# Reading a nanobody interface with an NlpC/P60 domain-containing protein

Target, an NlpC/P60 domain-containing protein: MKSHDHLLDRQYDQERYNCVHFAHEAAMDLYEIDRGEALELFMQPKGEITFLPSRLKLLNPLPMPKEGCIVAFHPRLRNKPPHVGLFRGGKVLHLMEGGVSYLSEQVVMAMGFSRVSYYD

Starting nanobody, numbered sequentially along the chain: EVQLVESGGGLVQPGGSLRLSCAASGFSSRLYDMGWFRQAPGQEREFVALISWNGRHTDYEDSAKGRFTISRDNAKNTVYLQMNSLKPEDTGVYFCAASRPGRLELGNIYYWGQGTQVTVSS

Here is the predicted structure of the unmutated complex.
């Protein structure tokens, strides 16, 4: 499995480089998969992350996660923004304001999310 | 395969205008910062202009401000550079570049185009 150590220095900026941009870069770099069209659907032009029903309908949902797929975390509370990462080696590679992390879905869910969904 | 293909270069007199285009293929440019670099003979590539992934932020090297306009059309996967009031010092090969958002610098460029020649001469 290719190393992701070179991605660990990415820093969060809501408009310029957020979880969506990181997942896009990671999918391209680690899996040679361009997920730009799918990932763009999770984001407003100013970088706010949103899970709008009309946009989610355009995605290709997966019943089970697979390497390099999108992992979408749905917030427990309505005022908390949703979050995305990349499924990798049974864990999630993702960027939050604190930096890049590589954590199990359970650990990420404990940060305020109630449900996970997967997209190709 | 990923390609950035520039077009629109040519020979123009001082004070003239050119519009450069950069068509991306083999990837979606939508989540990249896009930009233009220029290289004169015997010189390193120099930053000219950038446009952020969402089109909301642009920046220009000092001599280009007020004369050049960068834009993008994500539906066409294309970036443009409108160059007005051209000067002999604008002469060089213009390269399209795609980079990680937030850092359009030589060390952060993922993809380069082949370049298009711009010559400003009497």
């Amino acid at each position: 499995m290719k190393s992701h150590d070179h991605l660990l220095d990415r820093q969060y900026d809501q408009e310029r480089y957020n979880c969506v941009h990181f997942a896009h870069e990671a999918a391209m770099d680690l899996y040679e998969i361009d997920r730009g069209e799918a990932l763009e659907l999770f984001m407003q032009p100013k970088g706010e992350i949103t899970f709008l029903p009309s946009r989610l309908k355009l995605l290709n949902p997966l019943p089970m996660p697979k390497e390099g797929c999108i992992v979408a975390f749905h917030p427990r509370l309505r005022n908390k923004p949703p979050h995305v990462g990349l499924f990798r080696g049974g864990k999630v590679l993702h960027l939050m304001e604190g930096g890049v992390s590589y954590l199990s879905e359970q650990v990420v869910m404990a940060m305020g999310f109630s449900r996970v969904s997967y997209y190709d | 395969e990923v390609q950035l293909v520039e077009s629109g270069g040519g020979l123009v007199q001082p004070g003239g205008s050119l519009r450069l285009s950069c068509a991306a293929s083999g990837f979606s440019s939508r989540l990249y910062d896009m930009g233009w670099f220029r290289q004169a003979p015997g010189q390193e590539r120099e930053f000219v202009a950038l446009i952020s992934w969402n089109g909301r932020h642009t920046d220009y090297e000092d001599s280009a401000k007020g004369r050049f306009t960068i834009s993008r059309d994500n539906a066409k996967n294309t970036v443009y550079l409108q160059m007005n009031s051209l000067k002999p010092e604008d002469t060089g090969v213009y390269f399209c570049a795609a980079s990680r958002p937030g850092r359009l610098e030589l060390g952060n460029i993922y993809y380069w185009g082949q370049g298009t020649q711009v010559t400003v001469s009497s």

All structures and effects on binding described here are computed predictions, not measurements.

## CDR2 and its neighbouring loops

Q: Is the W53H+Y111M variant predicted to lose affinity for the target?

A: Yes, a great deal, so the starting design remains the parent sequence, the best so far. In CDR2, binder W53 lies against target H21 and M43 and hydrogen-bonds to H21 and the E15 backbone. CDR3's Y111 only grazes target M28. The variant cannot be placed reliably, and the lost tryptophan is the likelier, though unproven, cause.

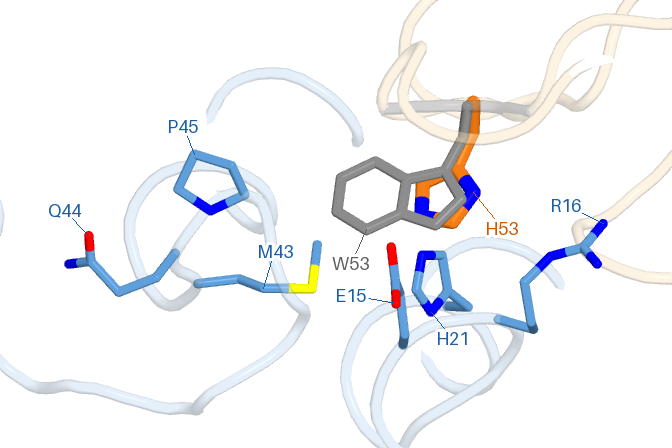
W53H overlaid on the parent pose near target E15, H21 and M43, with the old side chain gray, the new one orange and target residues blue. These views use one predicted model apiece and draw its polar contacts as dashes; some don't hold up in repeat predictions, and the text doesn't count them.

Q: Would R30L+R56K be a gain or a loss for predicted binding?

A: Neither one, and the parent sequence stays. In CDR1, L30 still touches target E40 but lacks arginine's salt bridges to E37 and E40. In CDR2, K56 loses the bridge to target E15. New contacts from binder S28 and L31 may compensate, or these bridges may contribute little.

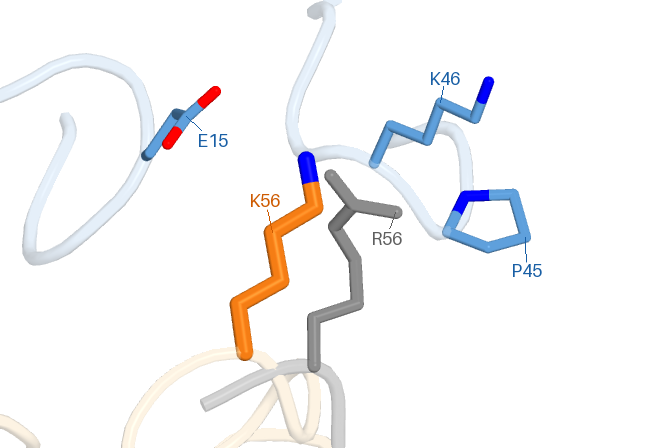
R56K beside target E15, P45 and K46.

Q: Does S52Q strengthen the binder's modelled hold on the target?

A: No, predicted binding gets much weaker. CDR2's S52 only brushes target R16, and glutamine leaves no dependable pose. That faint contact does not explain so large a loss.

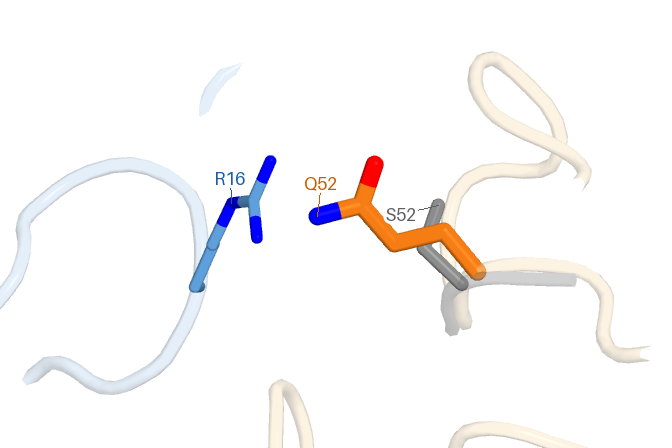
S52Q beside target R16.

Q: Could you tell me whether L31W+N54R tends to improve or spoil predicted binding?

A: It spoils it badly. CDR1's L31 rests against target H21 and H24, while CDR2's N54 hydrogen-bonds to target E15 and the P45 backbone. Either larger replacement might crowd the interface, but there is no reliable pose to check.

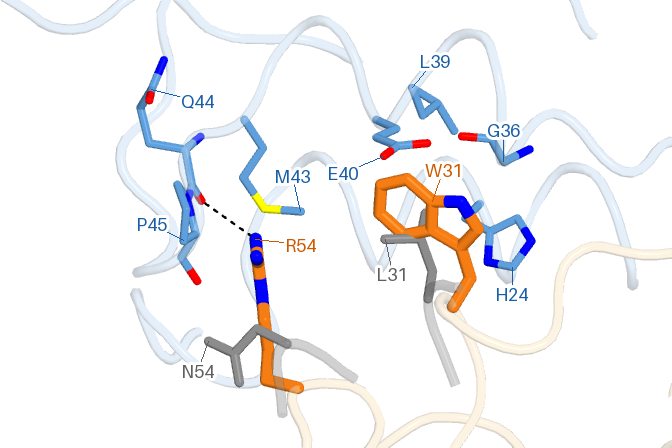
L31W+N54R with target H24, E40, M43 and P45.

## CDR3 and the surface from target R10 to E25

Q: What is the call on R100V: keep, cut, or indifferent?

A: Keep; predicted binding improves, and this becomes the parent sequence. CDR3's R100 lies against target Y17 and R10, bringing positive charges together. The smaller, neutral valine sits against target E25 instead. Relief of repulsion is plausible, although binder R103 now approaches that same R10.

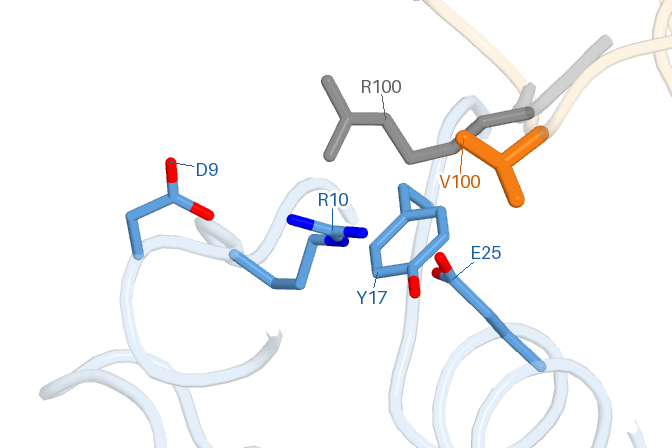
R100V among target D9, R10, Y17 and E25.

Q: Does W53L improve complementarity at the modelled interface?

A: No, predicted binding worsens sharply, with no trustworthy pose. Binder W53 covers target H21, M43 and P45 and hydrogen-bonds to the E15 backbone. Leucine has neither the broad ring nor a side-chain donor, so hydrophobicity alone seems insufficient here.

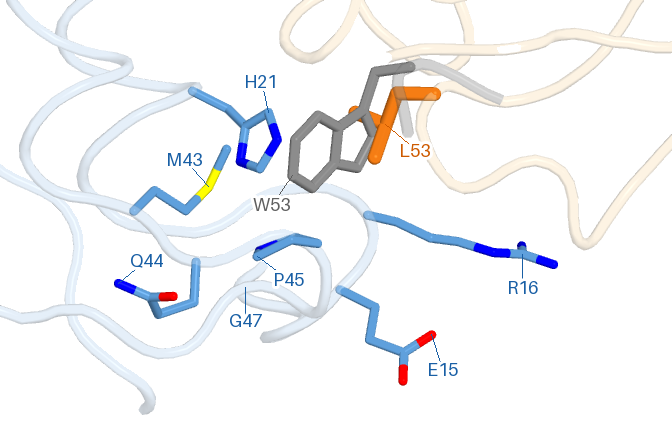
W53L near target E15, H21, M43 and P45.

Q: Is the F27Y+D33W variant expected to lose affinity?

A: Yes, heavily, and its placement becomes uncertain. In CDR1, F27 hardly reaches target D34, but D33 forms a salt bridge with target R16. Trading that charge pair for a bulky ring probably hurts, though neither substitution is tested alone.

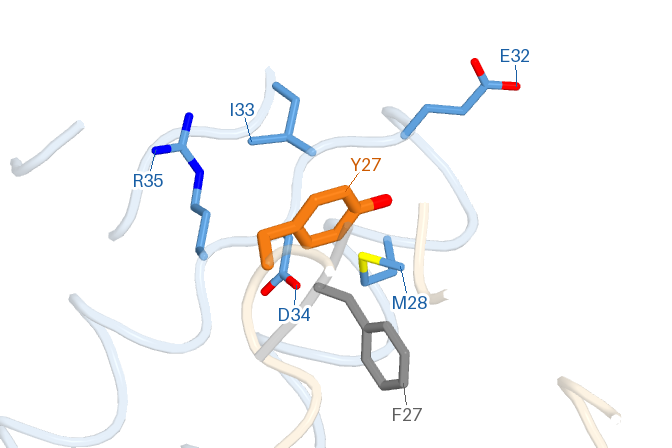
F27Y overlaid on the parent pose near target M28, D34 and R35.

Q: Would V100R+R103G be a gain or a loss for predicted binding?

A: A loss. Restoring binder R100 makes a salt bridge with target E25 but returns its positive charge to the vicinity of target R10. Glycine at binder 103 also removes a bridge to target D9. Either CDR3 change could be responsible.

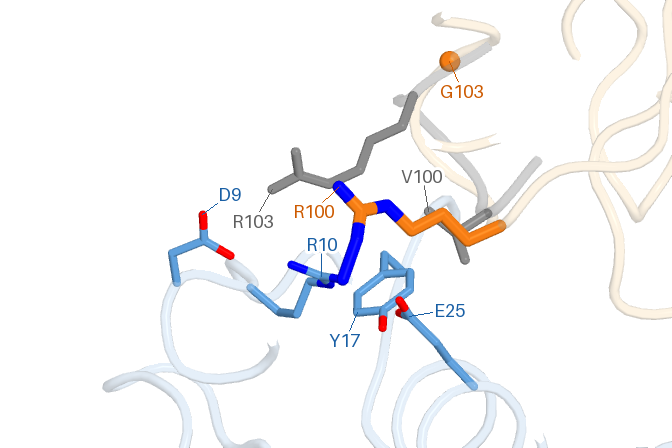
V100R+R103G with target D9, R10, Y17 and E25.

Q: Does W53N+R103N strengthen the modelled hold on the target?

A: No, predicted binding gets weaker. Binder N53 hydrogen-bonds to target R16 but gives up tryptophan's contact with H21, M43 and P45. Binder N103 trades the bridge to target D9 for a hydrogen bond to E25. The new polar contacts apparently fail to repay the losses.

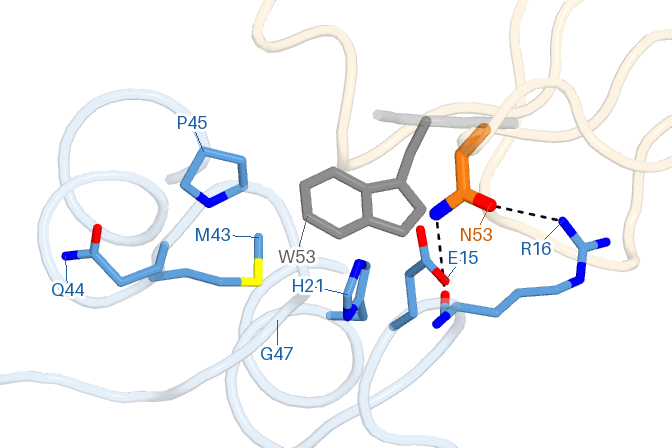
W53N near target R16, H21, M43 and P45.

## Around target R16 and the E37–E40 helix

Q: Could you tell me whether S52W+R56Y tends to improve or spoil predicted binding?

A: It improves it, and both CDR2 substitutions join the parent sequence. Binder W52 lies against target R16, which serine scarcely reaches. Binder Y56 keeps contact with target K46 without arginine's like charge, though the bridge to E15 goes.

Aromatic rings suit arginine and lysine side chains, which may explain why tryptophan fits at binder 52 where glutamine does not. Neither substitution can be credited alone.

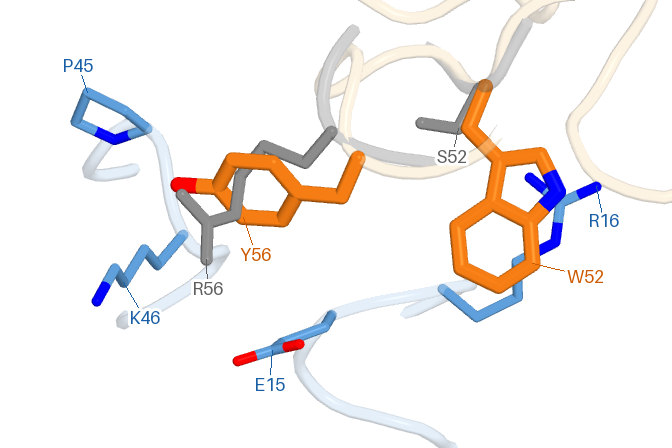
S52W+R56Y with target E15, R16, P45 and K46.

Q: What is the call on S28R+G102E: keep, cut, or indifferent?

A: Cut; predicted binding worsens. CDR1's S28 touches target E37 and hydrogen-bonds to E40, whereas arginine only skims them. CDR3's E102 meets target R16 without forming a salt bridge. Opposite charges seem to need suitable geometry to help.

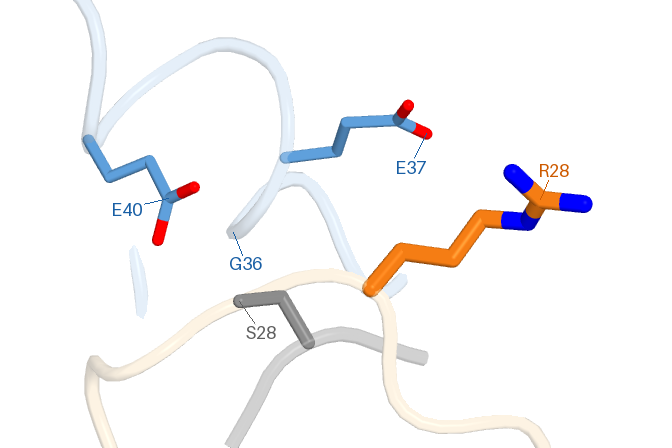
S28R beside target G36, E37 and E40.

Q: Does S28R+Y32R improve complementarity at the modelled interface?

A: No, predicted binding worsens greatly. Binder R28 does form a salt bridge with target E37 this time. However, CDR1's Y32 leans on target H24 and hydrogen-bonds to H24 and D34, while its replacement finds no lasting partner. That loss may outweigh the new bridge.

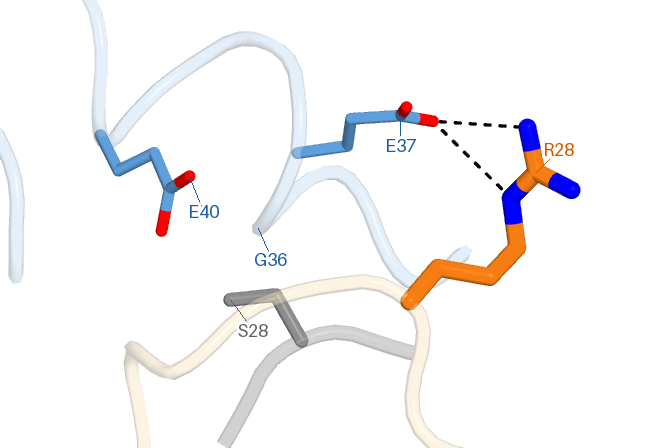
S28R with target G36, E37 and E40.

## CDR1 and CDR3 around target H21

Q: Is the L31W+G102Y variant predicted to lose affinity?

A: Yes, by a wide margin. Binder L31 nestles among target V20, H21, H24, L39 and E40, and tryptophan extends to G36 and M43, adding hydrogen bonds. Binder Y102 gains contact with target R16 and Y17. Yet binder S28 and R30 lose contacts at target E37 and E40, suggesting that the added bulk displaces neighbours.

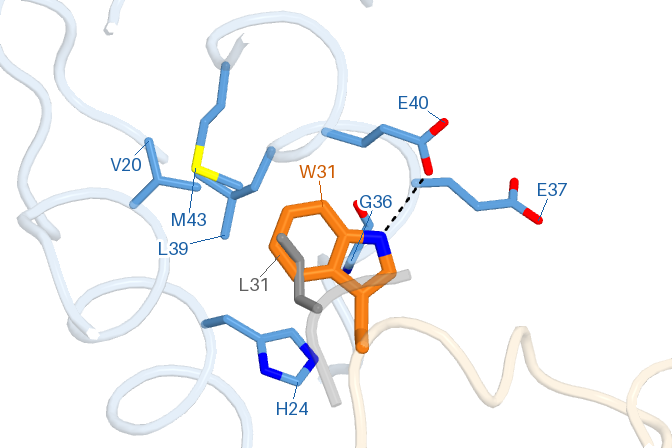
L31W among target V20, H24, G36, E40 and M43.

Q: Would S28R+P101D be a gain or a loss for predicted binding?

A: A large loss, with no credible pose. Besides replacing binder S28 again, this removes CDR3's P101 from against target Y17 and H21. Aspartate puts a charge where a rigid, nonpolar ring meets aromatic side chains, a plausible but unisolated cause.

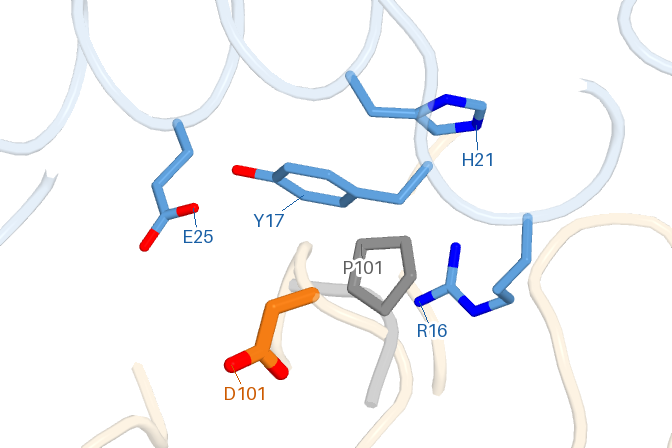
P101D near target R16, Y17, H21 and E25.

Q: Does L31F+R103K strengthen the modelled hold on the target?

A: No, predicted binding gets far weaker. Like tryptophan, binder F31 reaches target G36 and M43, while binder S28 shifts from target E37 and E40 to D34. Binder K103 makes no stable contact, but R103 in this parent merely sits near target R10. Crowding at binder 31 is therefore the likelier explanation.

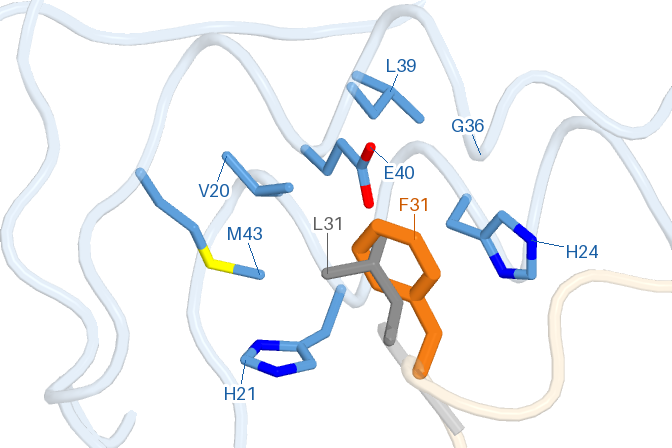
L31F among target V20, H21, H24, L39 and M43.

Q: Could you tell me whether L31F+W53T tends to improve or spoil predicted binding?

A: It seems to do neither, so the parent sequence stays. Binder F31 again reaches target M43, while the small T53 leaves that surface and just grazes target R16. Other changes at either position accompany losses, so these may compensate: F31 and W53 could compete for space near target M43, where either ring alone can serve.

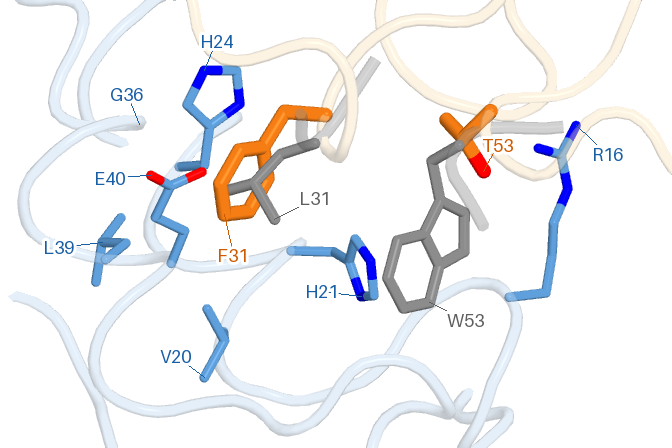
L31F+W53T with target R16, V20, H21, H24 and E40.

## The whole interface

The best design carries S52W+R56Y+R100V. It is predicted to bind far better than the start, with a confidently modelled interface.

Final sequence: EVQLVESGGGLVQPGGSLRLSCAASGFSSRLYDMGWFRQAPGQEREFVALIWWNGYHTDYEDSAKGRFTISRDNAKNTVYLQMNSLKPEDTGVYFCAASVPGRLELGNIYYWGQGTQVTVSS

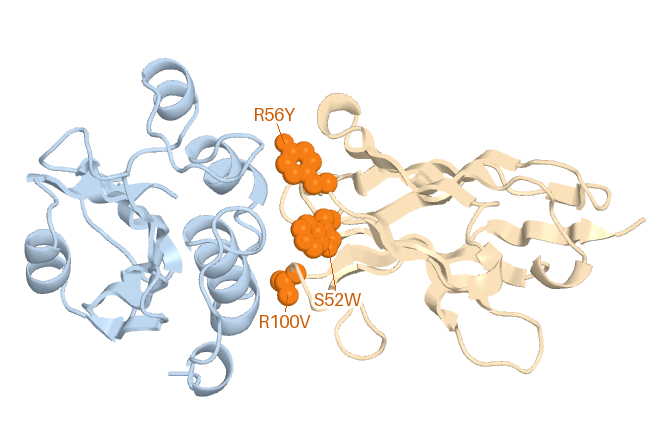
The final complex, with the target pale blue, the binder pale orange and side chains that differ from the start as orange spheres.

The predictions favor a nonpolar core around target H21, built from binder L31, W53 and P101. Size appears to need balancing between positions 31 and 53: leucine with tryptophan does about as well as phenylalanine with threonine. Every variant with large rings at both fares much worse, as does W53L alone.

Around this core, they favor the aromatic pair W52 and Y56 against target R16 and K46, and a small, neutral valine at binder 100 beside target E25. They also support keeping binder S28 near target E40, Y32 against target H24 and the acidic D33 opposite target R16, though that evidence comes from paired substitutions.

They disfavor glutamine at binder 52, arginine at 100 and, less certainly, arginine at 28 or aspartate at 101. Extra contacts and salt bridges do not by themselves improve predicted binding, especially when existing contacts are displaced.